# Substitutions in a nanobody against a TonB family protein

The target was a TonB family protein from Hydrogenophaga, possibly a single domain of it: MKAITVVAPDYPKWISKVHSGSVLIRFTINPLGLVTGVTPRPDDNPELVRLMTEALETWRFEPPLRDGKPTSVRMNLPFRFAVQ

The starting binder was a 125-residue nanobody: QVQLQESGGGLVQPGGSLRLSCAASGFVSSILAVGWFRQAPGKEREFVAASLLILGRTNYADSVKGRFTISTDNAKNTVYLQMNSLNSGDTAVYYCAASLELSFKATLESDYNYWGQGTQVTVSS

The site centred on a target strand running through Leu77, Pro78, Phe79 and Arg80. The binder's CDR3 paired with it through the backbone of Leu102, while Glu101 formed a salt bridge with target Arg80. Binder Phe104 and CDR2 covered a neighbouring hydrophobic surface around target Val6 and Trp59, and CDR1 touched target Pro78. Numbering is sequential along each chain and follows no antibody scheme.

All structures and binding effects here are computed and would need confirming by experiment.

## 1. Leu102 to Trp, Phe104 to Arg

The first design put tryptophan in place of Leu102 and arginine in place of Phe104, both in CDR3. The predicted effect on binding was strongly unfavorable, with no reliable bound structure. Leu102 had packed against target Leu77 and Phe79, and Phe104 against target Ala8, Pro9, Met52, Trp59 and Phe79. Either extra bulk at the strand or a charge in that hydrophobic patch could have been responsible.

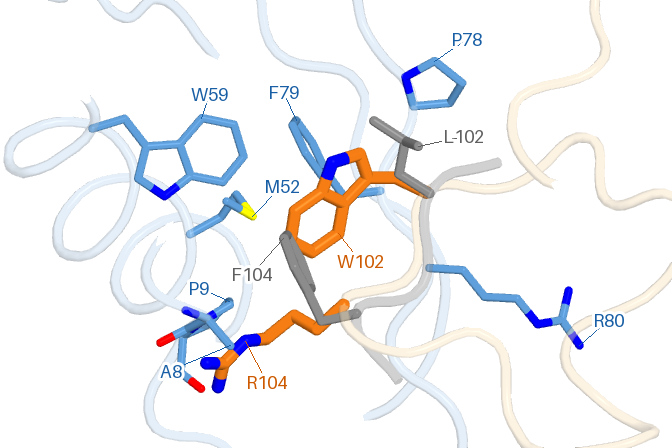
Binder Trp102 and Arg104 laid onto the earlier pose near target Trp59 and Phe79, with old side chains gray, new ones orange and target residues blue. Dashes in these pictures mark polar contacts in a single prediction; the text counts only contacts that most of the models share.

## 2. Ile54 to Leu, Ser103 to Glu

Next came leucine in place of Ile54 in CDR2 and glutamate in place of Ser103 in CDR3. Against the starting design, still the current lead, this was predicted to be a far poorer binder, and it could not be placed with confidence. Ile54 had rested on target Met1 and Leu77, while Ser103 only grazed target Arg80. Those contacts did not identify a culprit.

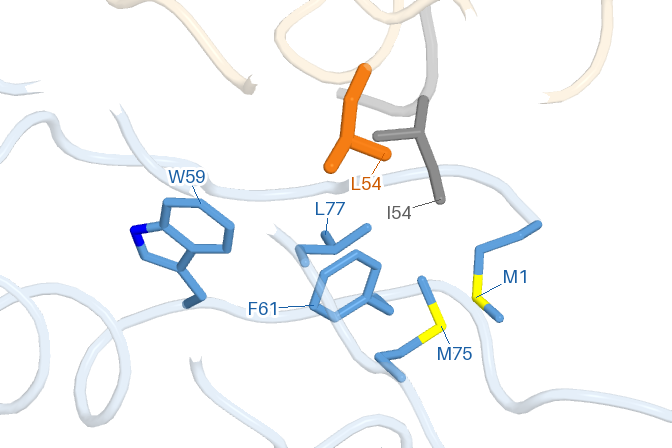
Leucine in place of binder Ile54, with target Met1, Trp59, Met75 and Leu77.

## 3. Asn113 to Asp

Aspartate in place of Asn113, late in CDR3, produced tighter predicted binding and became the current lead. The asparagine had made no steady contact, whereas the similarly sized aspartate formed a salt bridge with target Arg80, the likely source of the gain. Binder Ser103 and Asp111 also gained hydrogen bonds with that arginine, and binder Leu108 reached target Gln84, although binder Leu55 let go of target Val6.

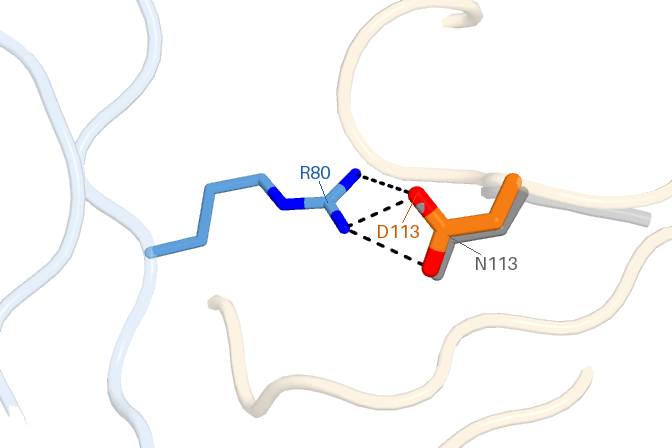
Aspartate in place of binder Asn113, with target Arg80.

## 4. Leu32 to Ile

With isoleucine in place of Leu32 in CDR1, computed affinity came out behind the current lead. Both isomers packed on target Pro78, so the local contact did not explain the drop. Binder Leu55 regained target Val6, but the new contacts of binder Ser103 and Leu108 disappeared. Branching closer to the backbone may have shifted how the loops sat.

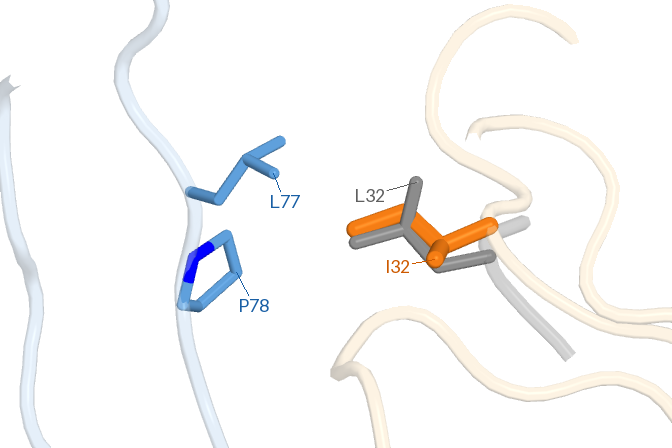
Isoleucine in place of binder Leu32, with target Leu77 and Pro78.

## 5. Leu102 to Met

Methionine in place of Leu102 had an unfavorable effect on modelled binding. The backbone pairing with target Pro78 and Arg80 survived, as did packing on target Phe79, but both this residue and binder Ile54 lost target Leu77. The binder's Ser103 and Leu108 contacts went too. Branched leucine probably filled the space beside the strand better than the slender, flexible methionine.

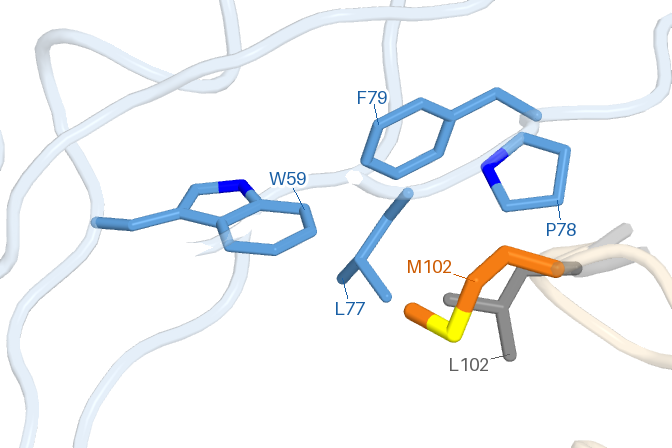
Methionine in place of binder Leu102, with target Trp59, Leu77, Pro78 and Phe79.

## 6. Ser99 to Tyr

Tyrosine in place of Ser99, early in CDR3, was predicted to leave a much poorer binder than the current lead. Neither residue did more than brush target Arg80. Binder Leu55 gained contacts with target Ala3 and Val6, while binder Ser103 and Leu108 lost theirs. These shifts hardly accounted for so large a drop; perhaps the ring crowded CDR3 itself.

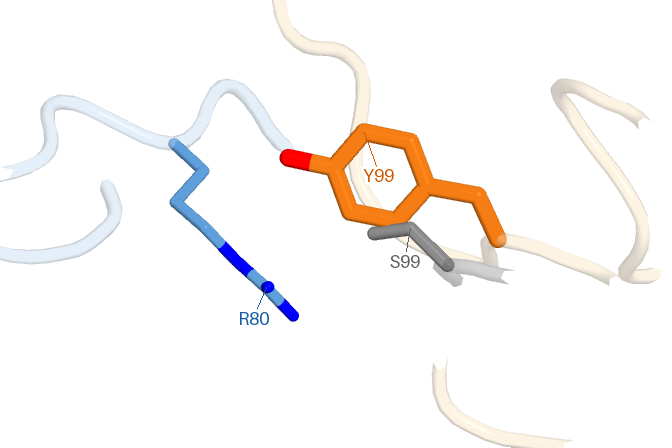
Tyrosine in place of binder Ser99, with target Arg80.

## 7. Ser110 to Asp

Aspartate in place of Ser110 in CDR3 left predicted binding essentially unaltered and was not kept. The backbone hydrogen bond to target Arg80 persisted, and no salt bridge appeared. Extra negative charge apparently offered little without a direct partner.

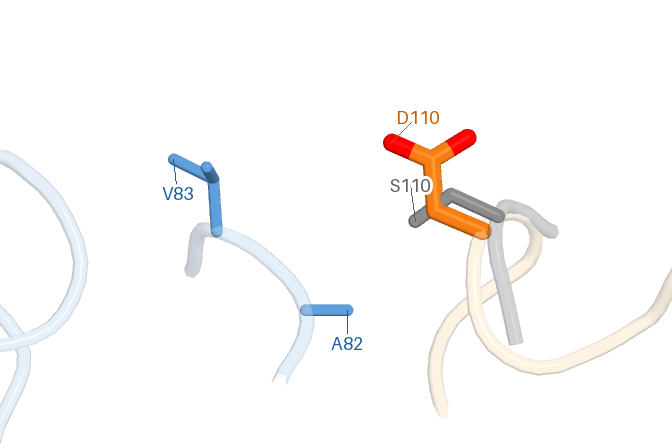
Aspartate in place of binder Ser110, with target Ala82 and Val83.

## 8. Ser99 to Asp, Leu102 to Trp

This design combined aspartate in place of Ser99 with tryptophan in place of Leu102. Its computed affinity fell far behind the current lead, and no dependable complex emerged. Ser99 had scarcely met the target, whereas Leu102 had anchored the strand pairing. That made the large indole the likelier offender, though the aspartate could not be cleared.

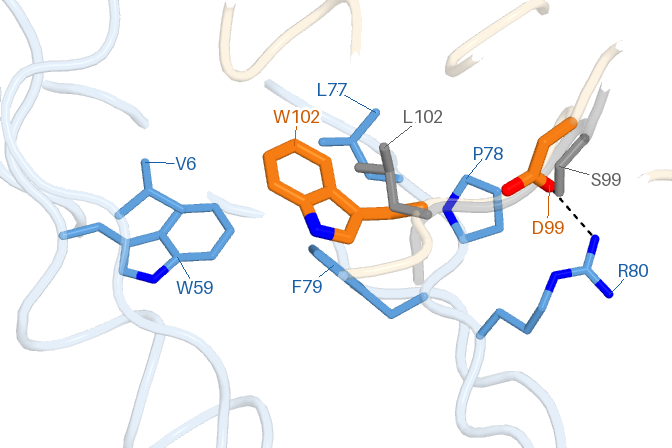
Binder substitutions Asp99 and Trp102, with target Trp59, Leu77, Phe79 and Arg80.

## 9. Leu102 to Trp, Ser103 to Tyr

Tryptophan in place of Leu102 was then paired with tyrosine in place of Ser103. The modelled effect on binding was severely unfavorable, and the binder's position was again uncertain. In the current lead, both residues hydrogen-bonded to the backbone of target Arg80, and adjacent aromatic rings may have prevented so close an approach. Neither substitution could be blamed individually.

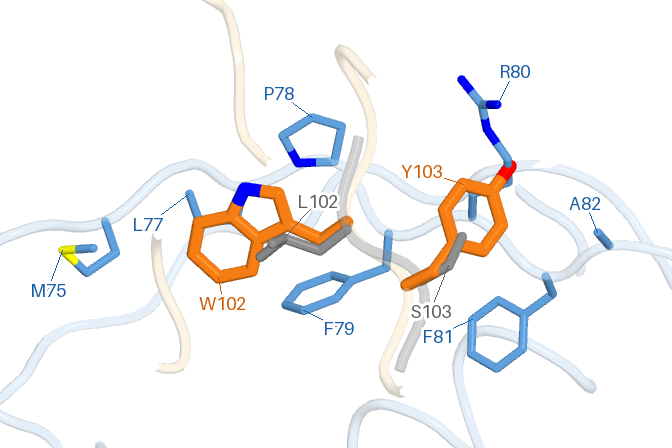
Binder Trp102 and Tyr103 laid onto the earlier pose, beside target Leu77 through Ala82.

## 10. Glu101 to Ser

Serine in place of Glu101 in CDR3 was expected to bind less well than the current lead. It still packed on target Pro78 and Arg80, but gave up the salt bridge to that arginine and the hydrogen bond to target Ser22. Binder Ser103 also lost its hydrogen bond. Glutamate's reach and charge seemed to supply something that packing alone could not.

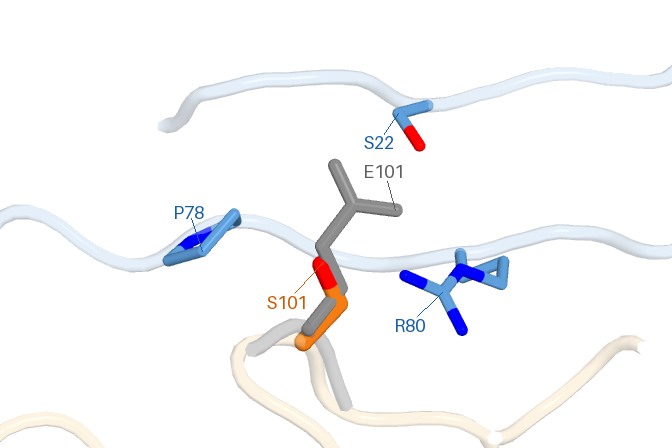
Serine in place of binder Glu101, with target Ser22, Pro78 and Arg80.

## 11. Leu32 to Val

Valine in place of Leu32 produced weaker predicted binding. The shorter side chain lost target Pro78 and only skimmed target Leu77, and the binder's Ser103 and Leu108 contacts lapsed. New contacts from binder Leu55 to target Ala3 and Phe61, and from binder Ser99 to target Arg80, did not compensate. As with isoleucine, a beta-branched residue seemed ill suited here.

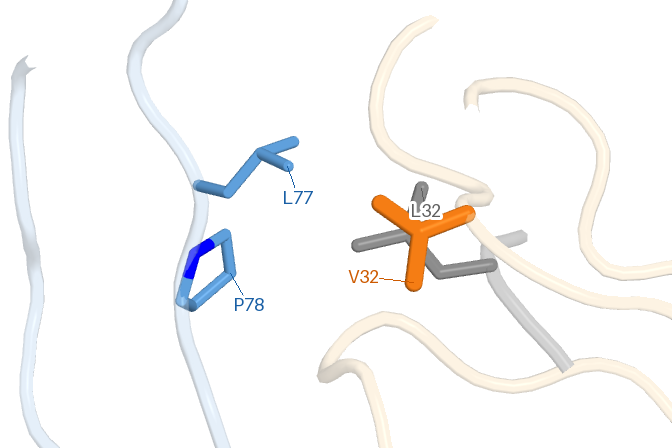
Valine in place of binder Leu32, with target Leu77 and Pro78.

## 12. Leu32 to Tyr, Leu55 to Val

With tyrosine in place of Leu32 and valine in place of Leu55 in CDR2, computed affinity came out about even, and the current lead stood. Tyrosine covered target Leu77 as well as Pro78, while valine kept target Trp59 and added Val6. Binder Ser103 lost its hydrogen bond. Position 32 apparently had room for a ring, although opposing effects of the two substitutions could have cancelled.

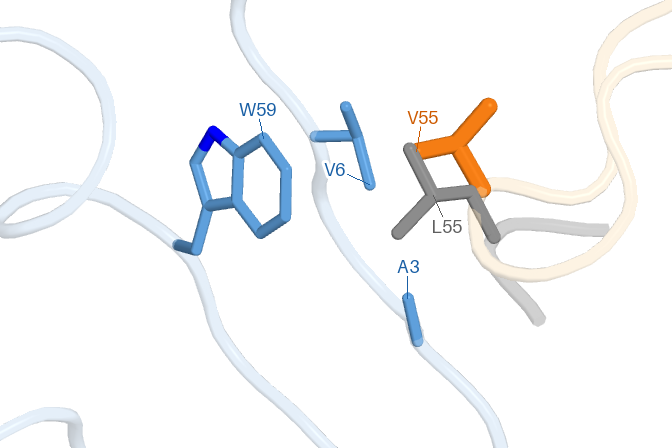
Valine in place of binder Leu55, with target Ala3, Val6 and Trp59.

## 13. Ile54 to Leu, Arg57 to Glu

Leucine in place of Ile54 and glutamate in place of Arg57, both in CDR2, had little net effect on predicted binding and were not retained. Leucine extended the packing from target Leu77 to Met1 and Met75. Arginine had packed on target Val6 and hydrogen-bonded to its backbone, whereas glutamate hardly reached it. A gain may have offset a loss, or neither may have mattered much.

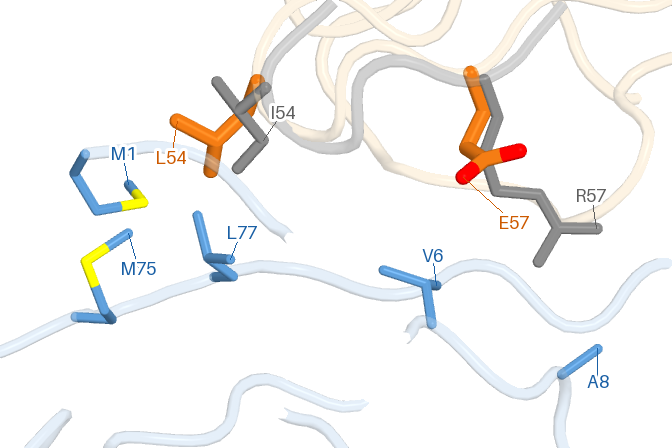
Binder substitutions Leu54 and Glu57, with target Met1, Val6, Met75 and Leu77.

## 14. Ser103 to Tyr

On its own, tyrosine in place of Ser103 was predicted to make a far poorer binder than the current lead, with no trustworthy binding mode. The serine had hydrogen-bonded to the backbone of target Arg80. Since designs 12 and 13 had lost that bond at no net cost, the bulk of the ring was the more plausible problem.

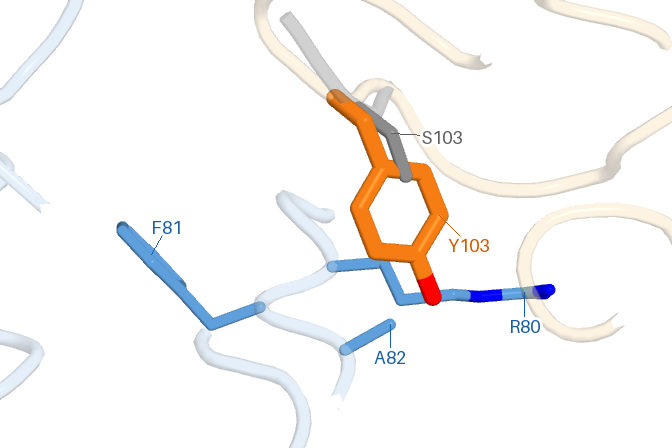
Tyrosine in place of binder Ser103, laid onto the earlier pose beside target Arg80, Phe81 and Ala82.

## 15. Asp111 to Gly

Glycine in place of Asp111 in CDR3 produced about the same modelled binding and was not carried forward. The backbone hydrogen bond to target Arg80 survived removal of the side chain, suggesting that this carboxylate was dispensable. Binder Ser99 gained a hydrogen bond to the same arginine as Ser103 lost its own, and binder Lys105 reached target Gln84.

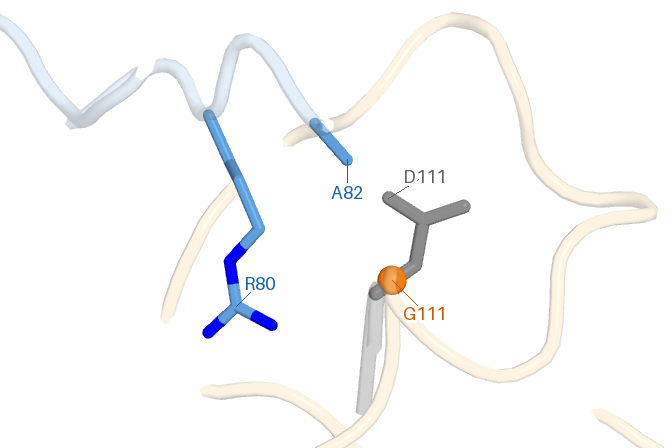
Glycine in place of binder Asp111, with target Arg80 and Ala82.

## 16. Arg57 to Leu, Asp111 to Val

With leucine in place of Arg57 and valine in place of Asp111, predicted affinity came out ahead, and this design became the current lead. Leucine kept the packing on target Val6 without the arginine's hydrogen bond, and valine kept the backbone bond to target Arg80. Binder Lys105 gained target Gln84, while binder Ile54 and Phe104 lost target Leu77 and Met52, respectively.

The contacts offered no clear explanation. Nonpolar side chains cost less to strip of water than charged ones, which may have helped, but neither substitution could be credited alone.

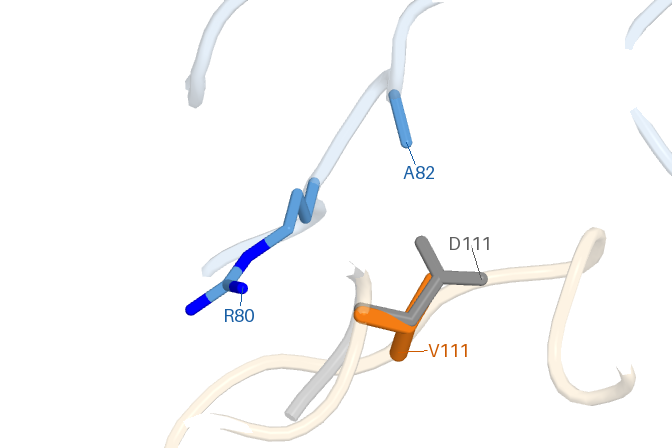
Valine in place of binder Asp111, with target Arg80 and Ala82.

## 17. Lys105 to Gln

Glutamine in place of Lys105 in CDR3 had a favorable effect on computed binding, and the design took over as the current lead. Lysine had packed only on target Gln84. Glutamine kept that contact, added target Tyr11 and hydrogen-bonded to the backbone of target Ala82, although binder Phe104 lost target Phe79. A neutral amide, able to donate and accept hydrogen bonds, probably suited this loop better than a charged amine.

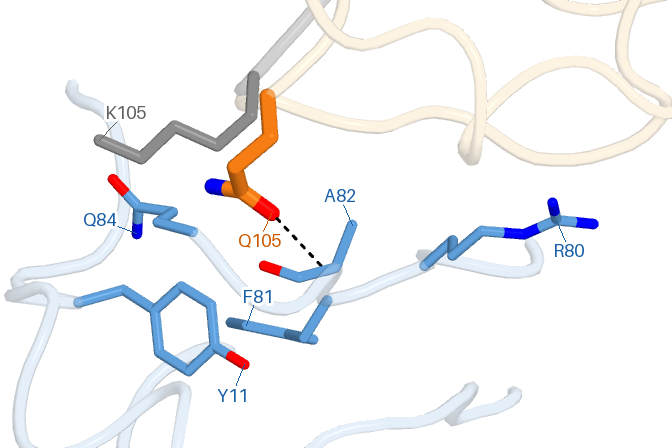
Glutamine in place of binder Lys105, with target Tyr11, Ala82 and Gln84.

## 18. Ser103 to Glu

Glutamate in place of Ser103 was predicted to give a poorer binder than the current lead. Serine had packed on target Arg80 and bonded to its backbone; glutamate made only glancing contact and no salt bridge. Nearby packing rearranged, with binder Gln105 trading target Gln84 for Ala82, and binder Ser110 lost its bond to target Arg80. Together with the tyrosine result, this suggested a position that preferred a small residue.

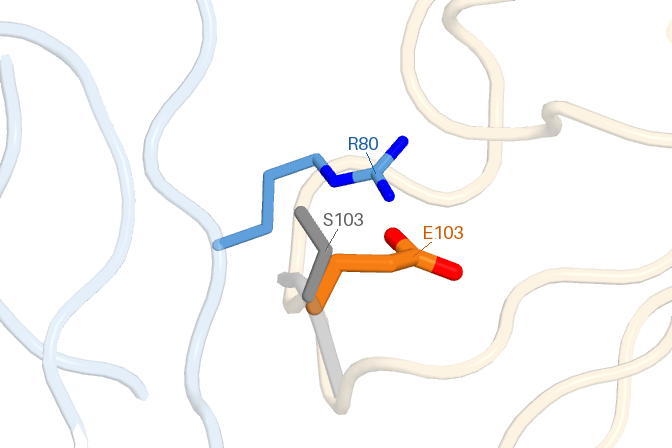
Glutamate in place of binder Ser103, with target Arg80.

## The best design and what the target wants

Design 17 was the best overall and was predicted to bind far better than the start, with a confidently modelled interface. It carried leucine in place of Arg57, glutamine in place of Lys105, valine in place of Asp111 and aspartate in place of Asn113.

Its sequence was: QVQLQESGGGLVQPGGSLRLSCAASGFVSSILAVGWFRQAPGKEREFVAASLLILGLTNYADSVKGRFTISTDNAKNTVYLQMNSLNSGDTAVYYCAASLELSFQATLESVYDYWGQGTQVTVSS

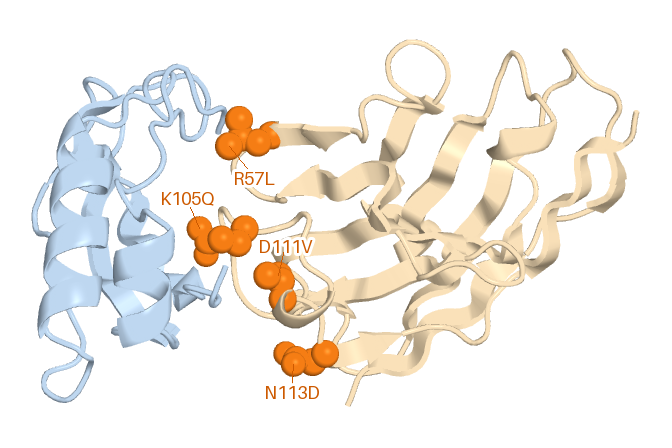
The whole final complex, with the target pale blue, the binder pale orange and side chains that differ from the start as orange spheres.

The predictions favor a CDR3 that pairs backbone to backbone with the target strand and holds target Arg80 with Glu101 and Asp113. Placement of the acids seems to matter more than net charge, since adding one at binder position 110 or removing one with glycine at 111 changed little. Along the strand and the loop beyond, the binder does best with leucine at 102, a small serine at 103 and glutamine at 105.

Around that core, the models favor hydrophobic cover: binder Leu32 on target Pro78, and binder Leu55 and Phe104 on target Val6 and Trp59, although the case for Phe104 rests mainly on its contacts. Binder Leu57 and Val111 are supported as a pair.

On the binder, the predictions argue against beta-branched residues at 32, tyrosine at 99, serine at 101, methionine at 102, and tyrosine or glutamate at 103. Tryptophan at 102 and arginine at 104 also look risky, though neither was tested alone.